The target is a DUF2087 domain-containing protein from Streptomycetaceae.

Target sequence: MSAAPDTLPARTPSSASRTHSVEALFSRGRLVAIPRRPARREQLLTHLADTLFERERAYTESEVNEALRTVHEDCSALRRYLVVAGLMVRTRDGASYRRGR

Starting minibinder sequence: QSPEERRHRRRIRYYERLSRRNPGNPRADFATYIAKARYIRYIFRLRAAAAAGGGGAGAALLKALKKLLKKKKND

Predicted structure:
């Protein structure tokens, strides 16, 4: 691990900690498995939403699936988890998705 | 091809190479994922701009993304 701390104030260590915590879930740029522990899974899902999807932007289901497919083969499972967690919100007609919380 | 797109593609290639040279290294593997994720977000911004300008270019950009990320089978 790098001993070179950024010059950033230590006031926000959470983002570095979240990155390292989620880091272990990836192999060769892809998610090894969707965590079974709810807290760990929520951490992963929050990271994915923040990394892949901008707020105040609409996405088609195909776009959401293709983004998630770069992470895991079962993109539909990840998409459903994101919706259940409220991190992505499906419009009433089901035509699009956007970031929730 | 824009300078921003070239930067994204260059970063993806760099980290993919780093991962191959360092098998099982979680930092290299994670950086590869991040580089691809940032490129995906860039493509989505281009699609939105193209849709405002005419609609058809957005589909082409998504197809290009699929092709880039589909590259030859898993290593």
């Amino acid at each position: 691990m790098s001993a070179a701390p950024d010059t950033l104030p230590a006031r926000t260590p959470s983002s570095a900690s979240r990155t390292h915590s989620v880091e272990a879930l990836f192999s060769r740029g892809r998610l090894v498995a969707i965590p079974r522990r709810p807290a760990r899974r929520e951490q992963l899902l929050t990271h994915l939403a923040d990394t892949l999807f901008e707020r105040e932007r609409a996405y088609t289901e195909s776009e959401v699936n293709e983004a998630l497919r770069t992470v895991h083969e079962d993109c539909s499972a990840l998409r459903r988890y994101l919706v259940v967690a409220g991190l992505m919100v499906r419009t009433r007609d089901g035509a699009s998705y956007r970031r929730g919380r | 091809q824009s300078p921003e797109e070239r930067r994204h593609r260059r970063r993806i290639r760099y980290y993919e190479r780093l991962s191959r040279r360092n098998p099982g290294n979680p930092r290299a593997d994670f950086a590869t994922y991040i580089a691809k994720a940032r490129y995906i977000r860039y493509i989505f911004r281009l699609r939105a701009a193209a849709a405002a300008g005419g609609g058809g270019a957005g589909a082409a950009l998504l197809k290009a993304l699929k092709k880039l990320l589909k590259k030859k089978k898993n290593d």

All structures and binding effects described here are computed predictions, and none has been measured.

What happens when the starting binder takes the mutation Phe44Leu?

Prediction: Computed binding goes up, and this variant becomes the working design. In the binder's second helix, Phe44 lies against target Phe53, Tyr59, Glu63 and Ala67. Leucine keeps only the Tyr59 and Glu63 contacts, while binder Ile40 now reaches target Leu52. A smaller hydrophobic side chain may let the helix settle more comfortably.

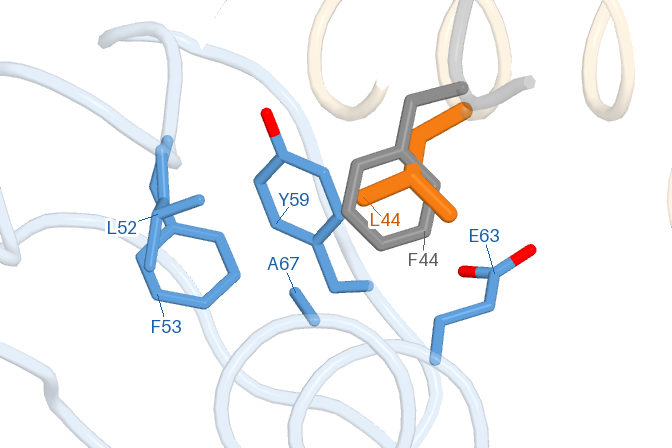
Phe44Leu, with the old side chain in gray, the new one in orange, and target Leu52, Phe53, Tyr59, Glu63 and Ala67 in blue. Here and below, any dashes link polar atoms that lie close in one sampled model; the text follows the consensus of the predictions, so the two can differ.

How does Tyr33Phe, in the same helix, fare?

Prediction: It ranks far worse than the working design. Phenylalanine still rests against target Phe26 and Gly29 and picks up Leu48 and Val71, but it has no hydroxyl to hydrogen-bond with target His47. The added hydrophobic contact apparently cannot replace that bond.

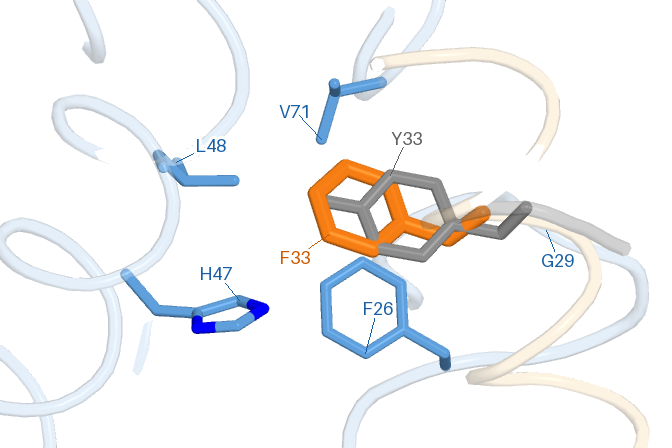
Tyr33Phe beside target Phe26, Gly29, His47, Leu48 and Val71.

What does Leu69Gln do in the binder's third helix?

Prediction: Computed binding stays about the same, and the mutation is not kept. Leucine touches target Thr70, whereas glutamine finds no lasting partner, which suggests that this contact contributes little.

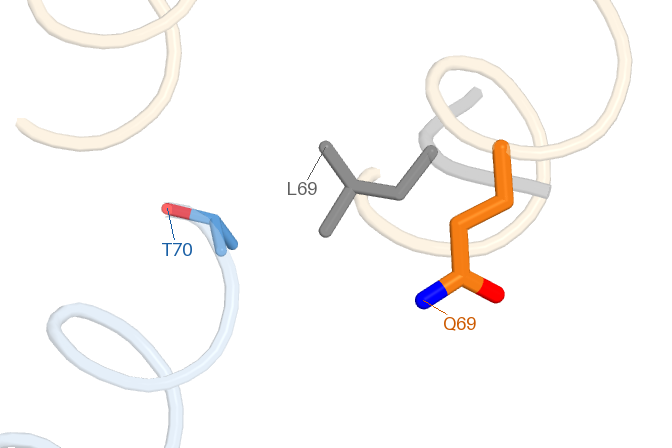
Leu69Gln shown with target Thr70.

And Tyr14Asn, in the first helix?

Prediction: The variant ranks about level, so the working design stands. Neither side chain stays in contact with the target. Elsewhere, new contacts with target Leu8 and Pro9 and a lost hydrogen bond to the backbone of target Arg28 bring no clear net change.

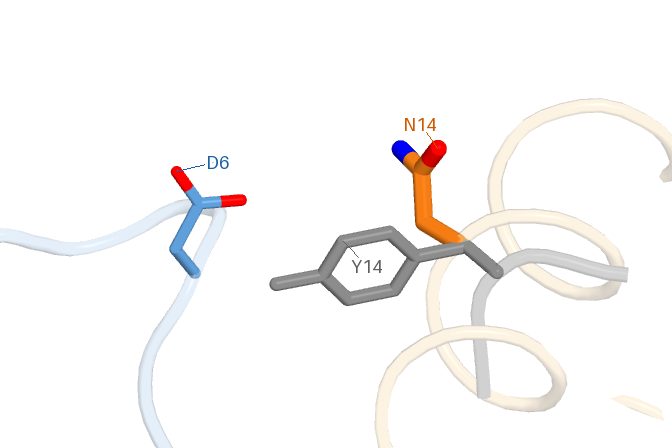
Tyr14Asn shown with target Asp6.

What follows from Phe30Leu, in the second helix?

Prediction: Computed binding goes down sharply. The phenylalanine ring lies across target Val22, Glu23 and Phe26, and leucine fails to reach Val22. Binder Tyr33 also loses its hydrogen bond to target His47. A broad, flat ring probably both covers this patch and helps position the nearby tyrosine.

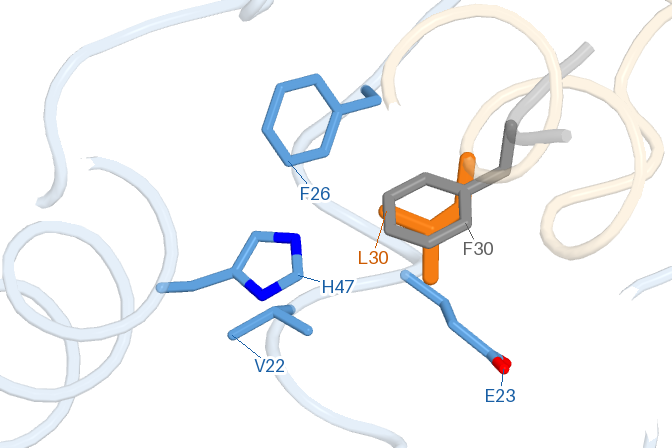
Phe30Leu beside target Val22, Glu23, Phe26 and His47.

What if Thr32Leu and Leu69Gln are made together?

Prediction: The pair ranks better, and both mutations enter the working design. In the second helix, Thr32 has no stable partner, but leucine reaches Gly29 in a target loop, where the lack of a side chain leaves backbone accessible. Gln69 again gives up target Thr70. The binder shifts, bringing its Phe30 against target His47 and its Tyr33 against target Val71. Since Leu69Gln alone is neutral, Thr32Leu is the likelier source of the gain.

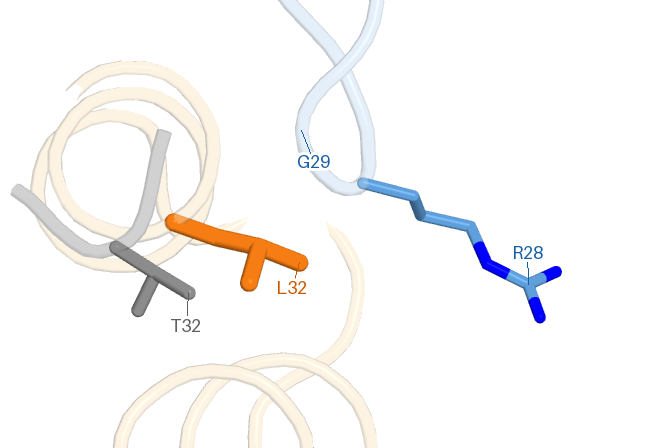
Thr32Leu beside target Arg28 and Gly29.

How does the charge reversal Arg47Glu play out?

Prediction: Computed binding goes down. Far along the second helix, Arg47 forms a salt bridge with target Glu66. Glutamate loses that pairing and puts a negative charge near target Glu63, so this acidic stretch probably repels it.

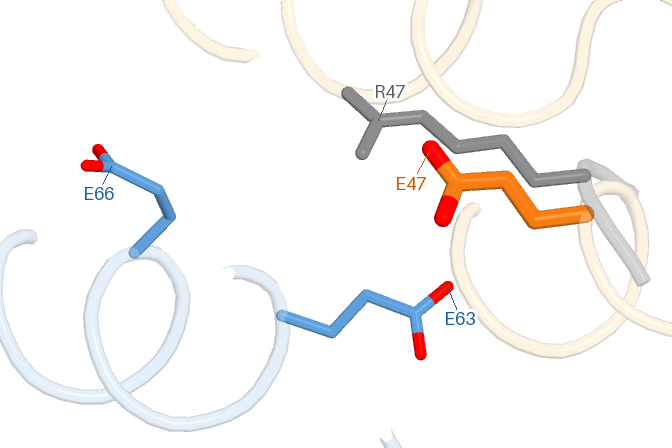
Arg47Glu beside target Glu63 and Glu66.

What comes of combining Phe30Tyr with Leu44Gly?

Prediction: This variant ranks far worse. Tyrosine keeps target Glu23, Phe26 and His47 but loses Val22. Glycine gives up the packing against target Tyr59 and Glu63, its backbone hydrogen-bonds to target Arg57 instead, and the binder moves. A polar hydroxyl may suit the first site poorly, and glycine tends to loosen helices, but the two effects cannot be separated here.

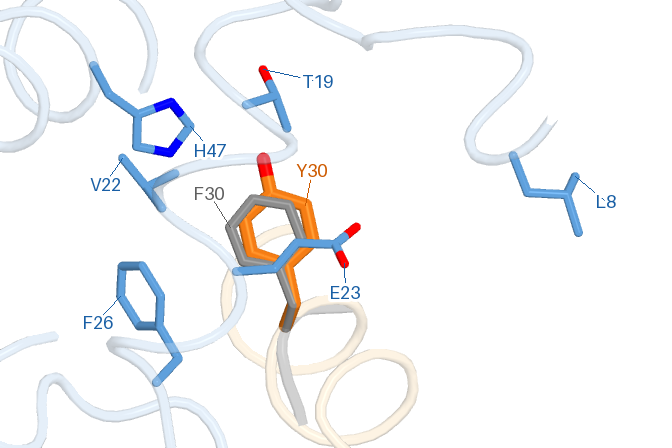
Phe30Tyr among target Leu8, Thr19, Val22, Glu23, Phe26 and His47.

Where does Leu32Ala leave the design?

Prediction: It ranks worse. Alanine no longer reaches target Gly29, and as the binder repositions, its Asp29 loses contact with target Ser27 and a backbone hydrogen bond to Gly29. New hydrogen bonds from binder Gln69 to target Glu66 do not make up the difference. Leucine's length seems to help hold the helix against this loop.

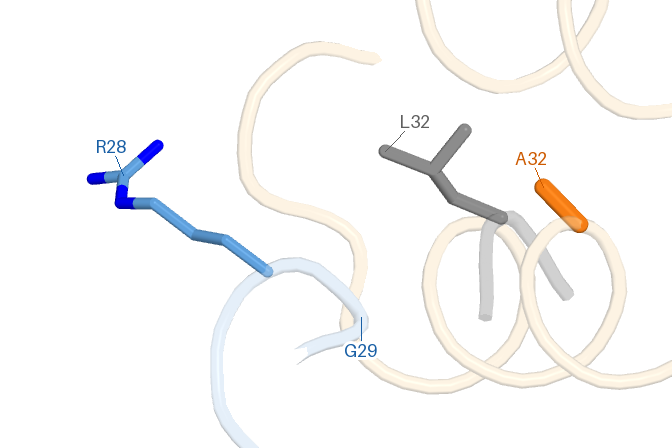
Leu32Ala beside target Arg28 and Gly29.

What is the effect of Leu44Lys?

Prediction: Computed binding goes down steeply. Leucine sits against target Tyr59 and Glu63, but the lysine variant cannot be placed reliably on the target, so its contacts are unknown. Despite the nearby glutamates, the site appears to prefer a hydrophobic group to a positive charge.

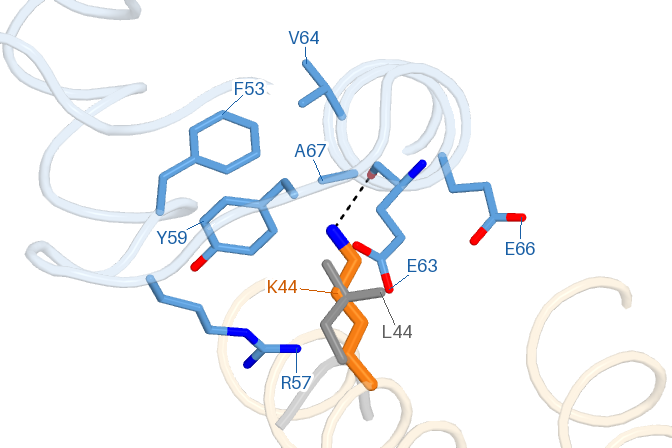
Leu44Lys with nearby target residues, including Phe53, Tyr59, Glu63 and Glu66.

And Leu44Trp, at the same position?

Prediction: The variant ranks worse, so leucine stays. Tryptophan retains target Tyr59 and Glu63, and its backbone hydrogen-bonds to target Arg57. However, binder Ile40 and Arg47 lose their interactions with target Glu66, and binder Arg41 leaves target Glu54. As with the original phenylalanine, an aromatic ring may be too bulky for the best fit.

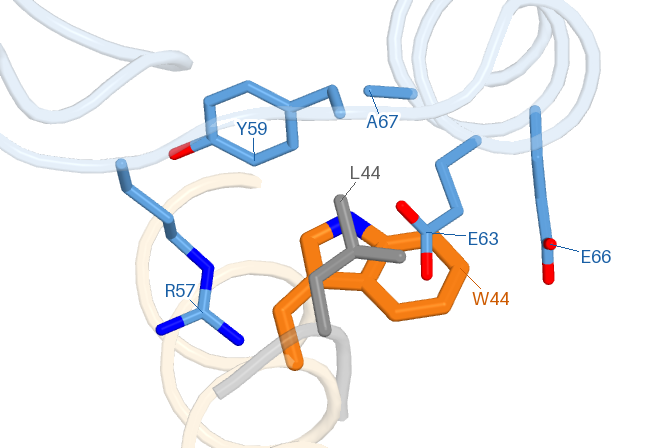
Leu44Trp beside target Arg57, Tyr59, Glu63, Glu66 and Ala67.

How do Ala37Arg and Arg41Thr fare together, midway along the second helix?

Prediction: They rank far worse. In the working design, Ala37 only grazes target Thr51 and Leu52, while Arg41 hydrogen-bonds to the Thr51 backbone and lies along Leu52 and Glu54. The variant yields no trustworthy bound arrangement. Crowding at position 37, lost reach at position 41, or both could be responsible.

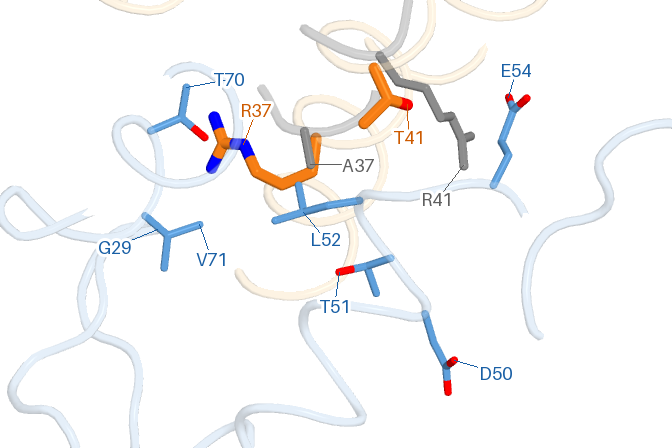
Ala37Arg and Arg41Thr with target residues including Asp50, Thr51, Leu52 and Glu54.

What does Pro26Lys do at the start of the second helix?

Prediction: Computed binding goes up, and the mutation joins the working design. Proline merely brushes target Glu23, whereas lysine rests against target Ala24 and hydrogen-bonds to the backbones of Ala24 and Phe26. Its long side chain and amino group plausibly suit the carbonyls left exposed where a target helix gives way to a loop.

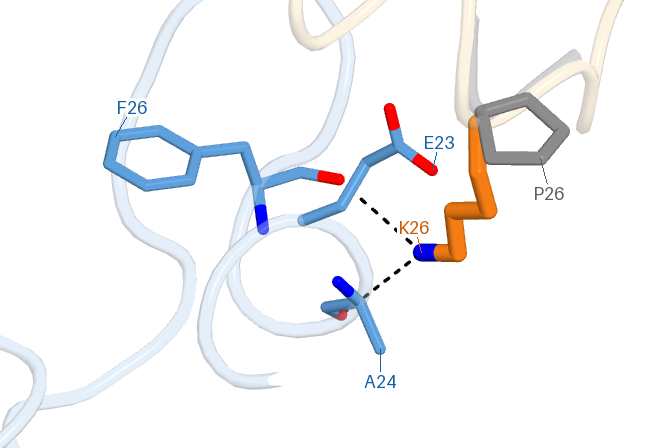
Pro26Lys beside target Glu23, Ala24 and Phe26.

What about Tyr33Phe together with Ala48Arg?

Prediction: Computed binding goes down by a large margin. Phe33 loses both the packing and the hydrogen bond with target His47, and binder Lys26 loses its bond to target Ala24. Late in the second helix, Ala48 scarcely meets target Arg57. Arginine there gains a salt bridge to target Glu63 and a hydrogen bond to the Ala58 backbone, but presses its positive charge close to Arg57. Either mutation could contribute to the drop.

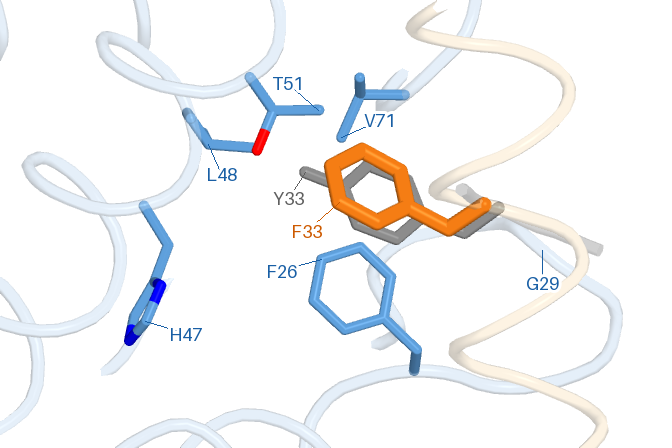
Tyr33Phe with target Phe26, Gly29, His47, Leu48, Thr51 and Val71.

And if Tyr33Phe is paired with Ile40Val?

Prediction: This pair ranks worse. Midway along the second helix, valine keeps isoleucine's contacts with target Ala67 and Thr70 and adds Leu52. Phe33 preserves the ring's packing but cannot hydrogen-bond to target His47. The bond from binder Lys26 to target Ala24 and the salt bridge from binder Arg47 to target Glu66 also disappear. These polar losses seem to outweigh the extra packing.

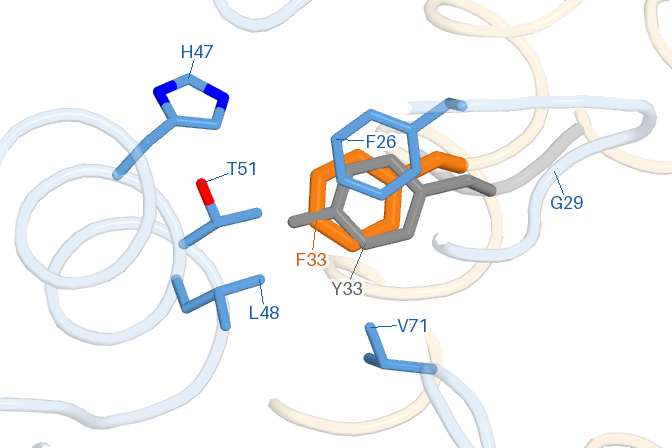
Tyr33Phe among target Phe26, Gly29, His47, Leu48, Thr51 and Val71.

How does the design respond to Arg11Lys?

Prediction: Its ranking is essentially unchanged, and Arg11 is retained. This first-helix position keeps its positive charge, and neither side chain has a persistent contact with the target.

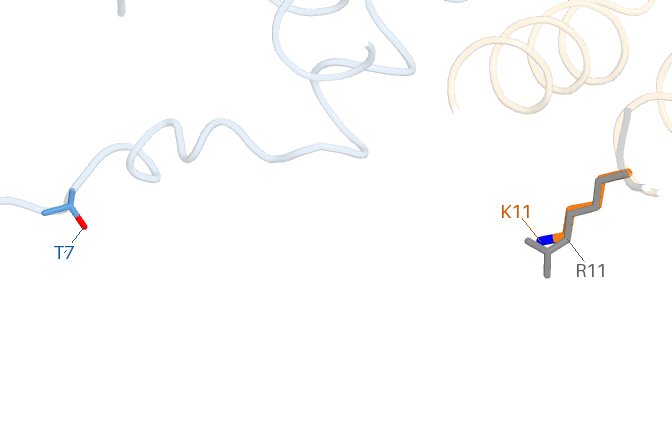
Arg11Lys shown with target Thr7.

What does Tyr33Phe do alone in the current working design?

Prediction: Computed binding goes down. The ring still meets target Phe26, Gly29, His47, Leu48 and Val71, but the hydrogen bond to His47 is gone, as is the one from binder Lys26 to target Ala24. With the packing preserved, the hydroxyl is the likely reason tyrosine does better. The larger drop when Ala48Arg accompanies this mutation suggests that the arginine carries a cost of its own.

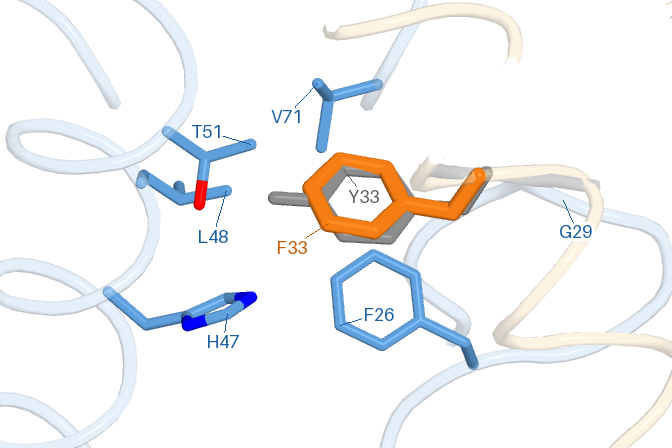
Tyr33Phe beside target Phe26, Gly29, His47, Leu48, Thr51 and Val71.

What happens with Phe30Asn?

Prediction: It ranks worse. Phenylalanine here spans target Thr19, Val22, Glu23, Phe26 and His47, while the small, polar asparagine touches only Glu23. Binder Lys26 loses its hydrogen bonds to the target backbone, and binder Tyr33 switches its bond from target His47 to Thr51. Again, the ring appears to support its neighbors as well as cover the patch.

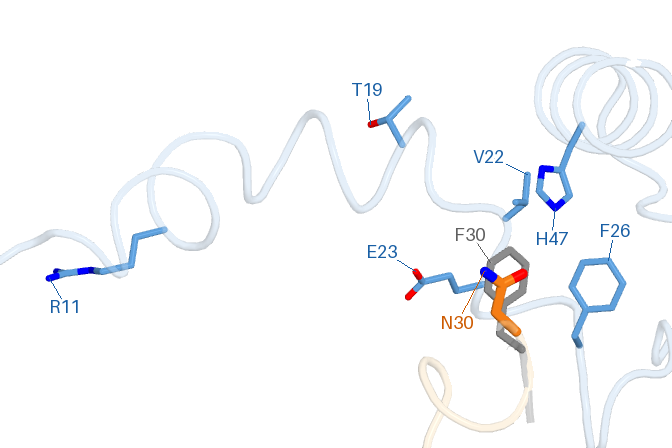
Phe30Asn among target Arg11, Thr19, Val22, Glu23, Phe26 and His47.

How does Lys36Arg, in the second helix, compare?

Prediction: Computed binding holds roughly steady, and the mutation is not adopted. Lysine makes no sustained contact, and arginine only skims target Arg28, Gly29 and Arg30, apparently too lightly to matter.

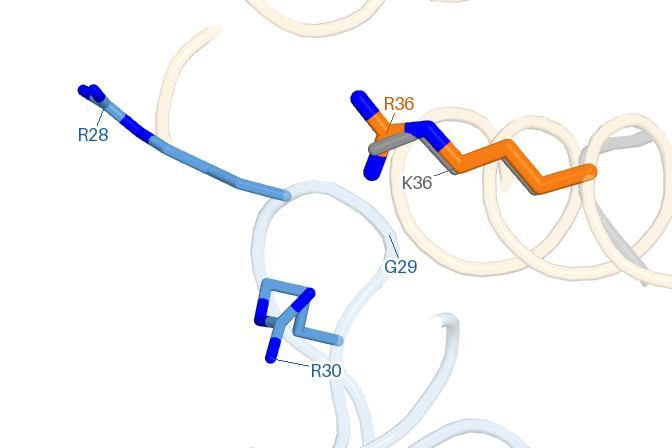
Lys36Arg beside target Arg28, Gly29 and Arg30.

Which design ranks best overall?

Prediction: The working design carrying Pro26Lys, Thr32Leu, Phe44Leu and Leu69Gln. It ranks far better than the starting binder, and its interface is modelled with confidence.

Final sequence: QSPEERRHRRRIRYYERLSRRNPGNKRADFALYIAKARYIRYILRLRAAAAAGGGGAGAALLKALKKLQKKKKND

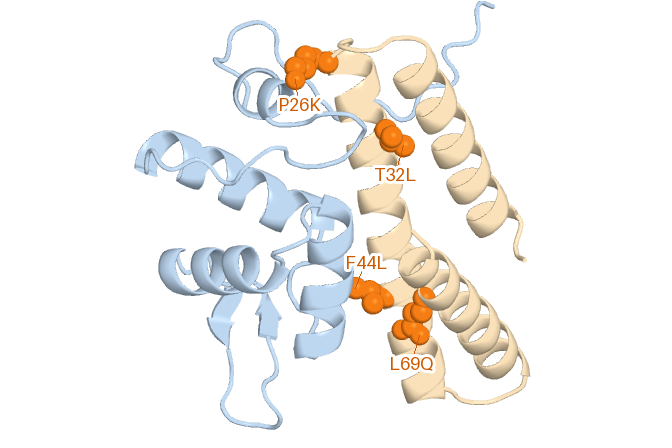
The whole final complex, with the target in pale blue, the binder in pale orange and the side chains that differ from the start as orange spheres.

What does this target want from a binder?

The predictions favor an interface carried by the binder's second helix. Near its start, they favor a lysine at 26 that hydrogen-bonds to the target backbone, a phenylalanine at 30 covering the patch around target Val22 and Phe26, a leucine at 32 long enough to reach target Gly29, and a tyrosine at 33 whose hydroxyl bonds to target His47. Binder Asp29 also holds the target loop from Ser27 to Gly29, though no variant tests it.

Farther along, the favored design sets hydrophobic Ile40 against target Ala67 and Thr70, and extends Arg41 to the backbone of target Thr51. Position 44 does best with a medium-sized aliphatic side chain against target Tyr59 and Glu63. Positive charges meet the acidic surface, with binder Arg47 pairing with target Glu63 and Glu66, and the untested binder Arg45 with target Glu54.

The predictions argue against removing the hydroxyl at binder position 33, giving up the ring at 30, shortening 32, placing an aromatic ring or lysine at 44, or making 47 acidic. Ala37Arg with Arg41Thr and Phe30Tyr with Leu44Gly are disfavored as pairs, and arginine at 48, beside target Arg57, is probably best avoided. The substitutions tried at binder positions 11, 14, 36 and 69 make little difference to computed binding.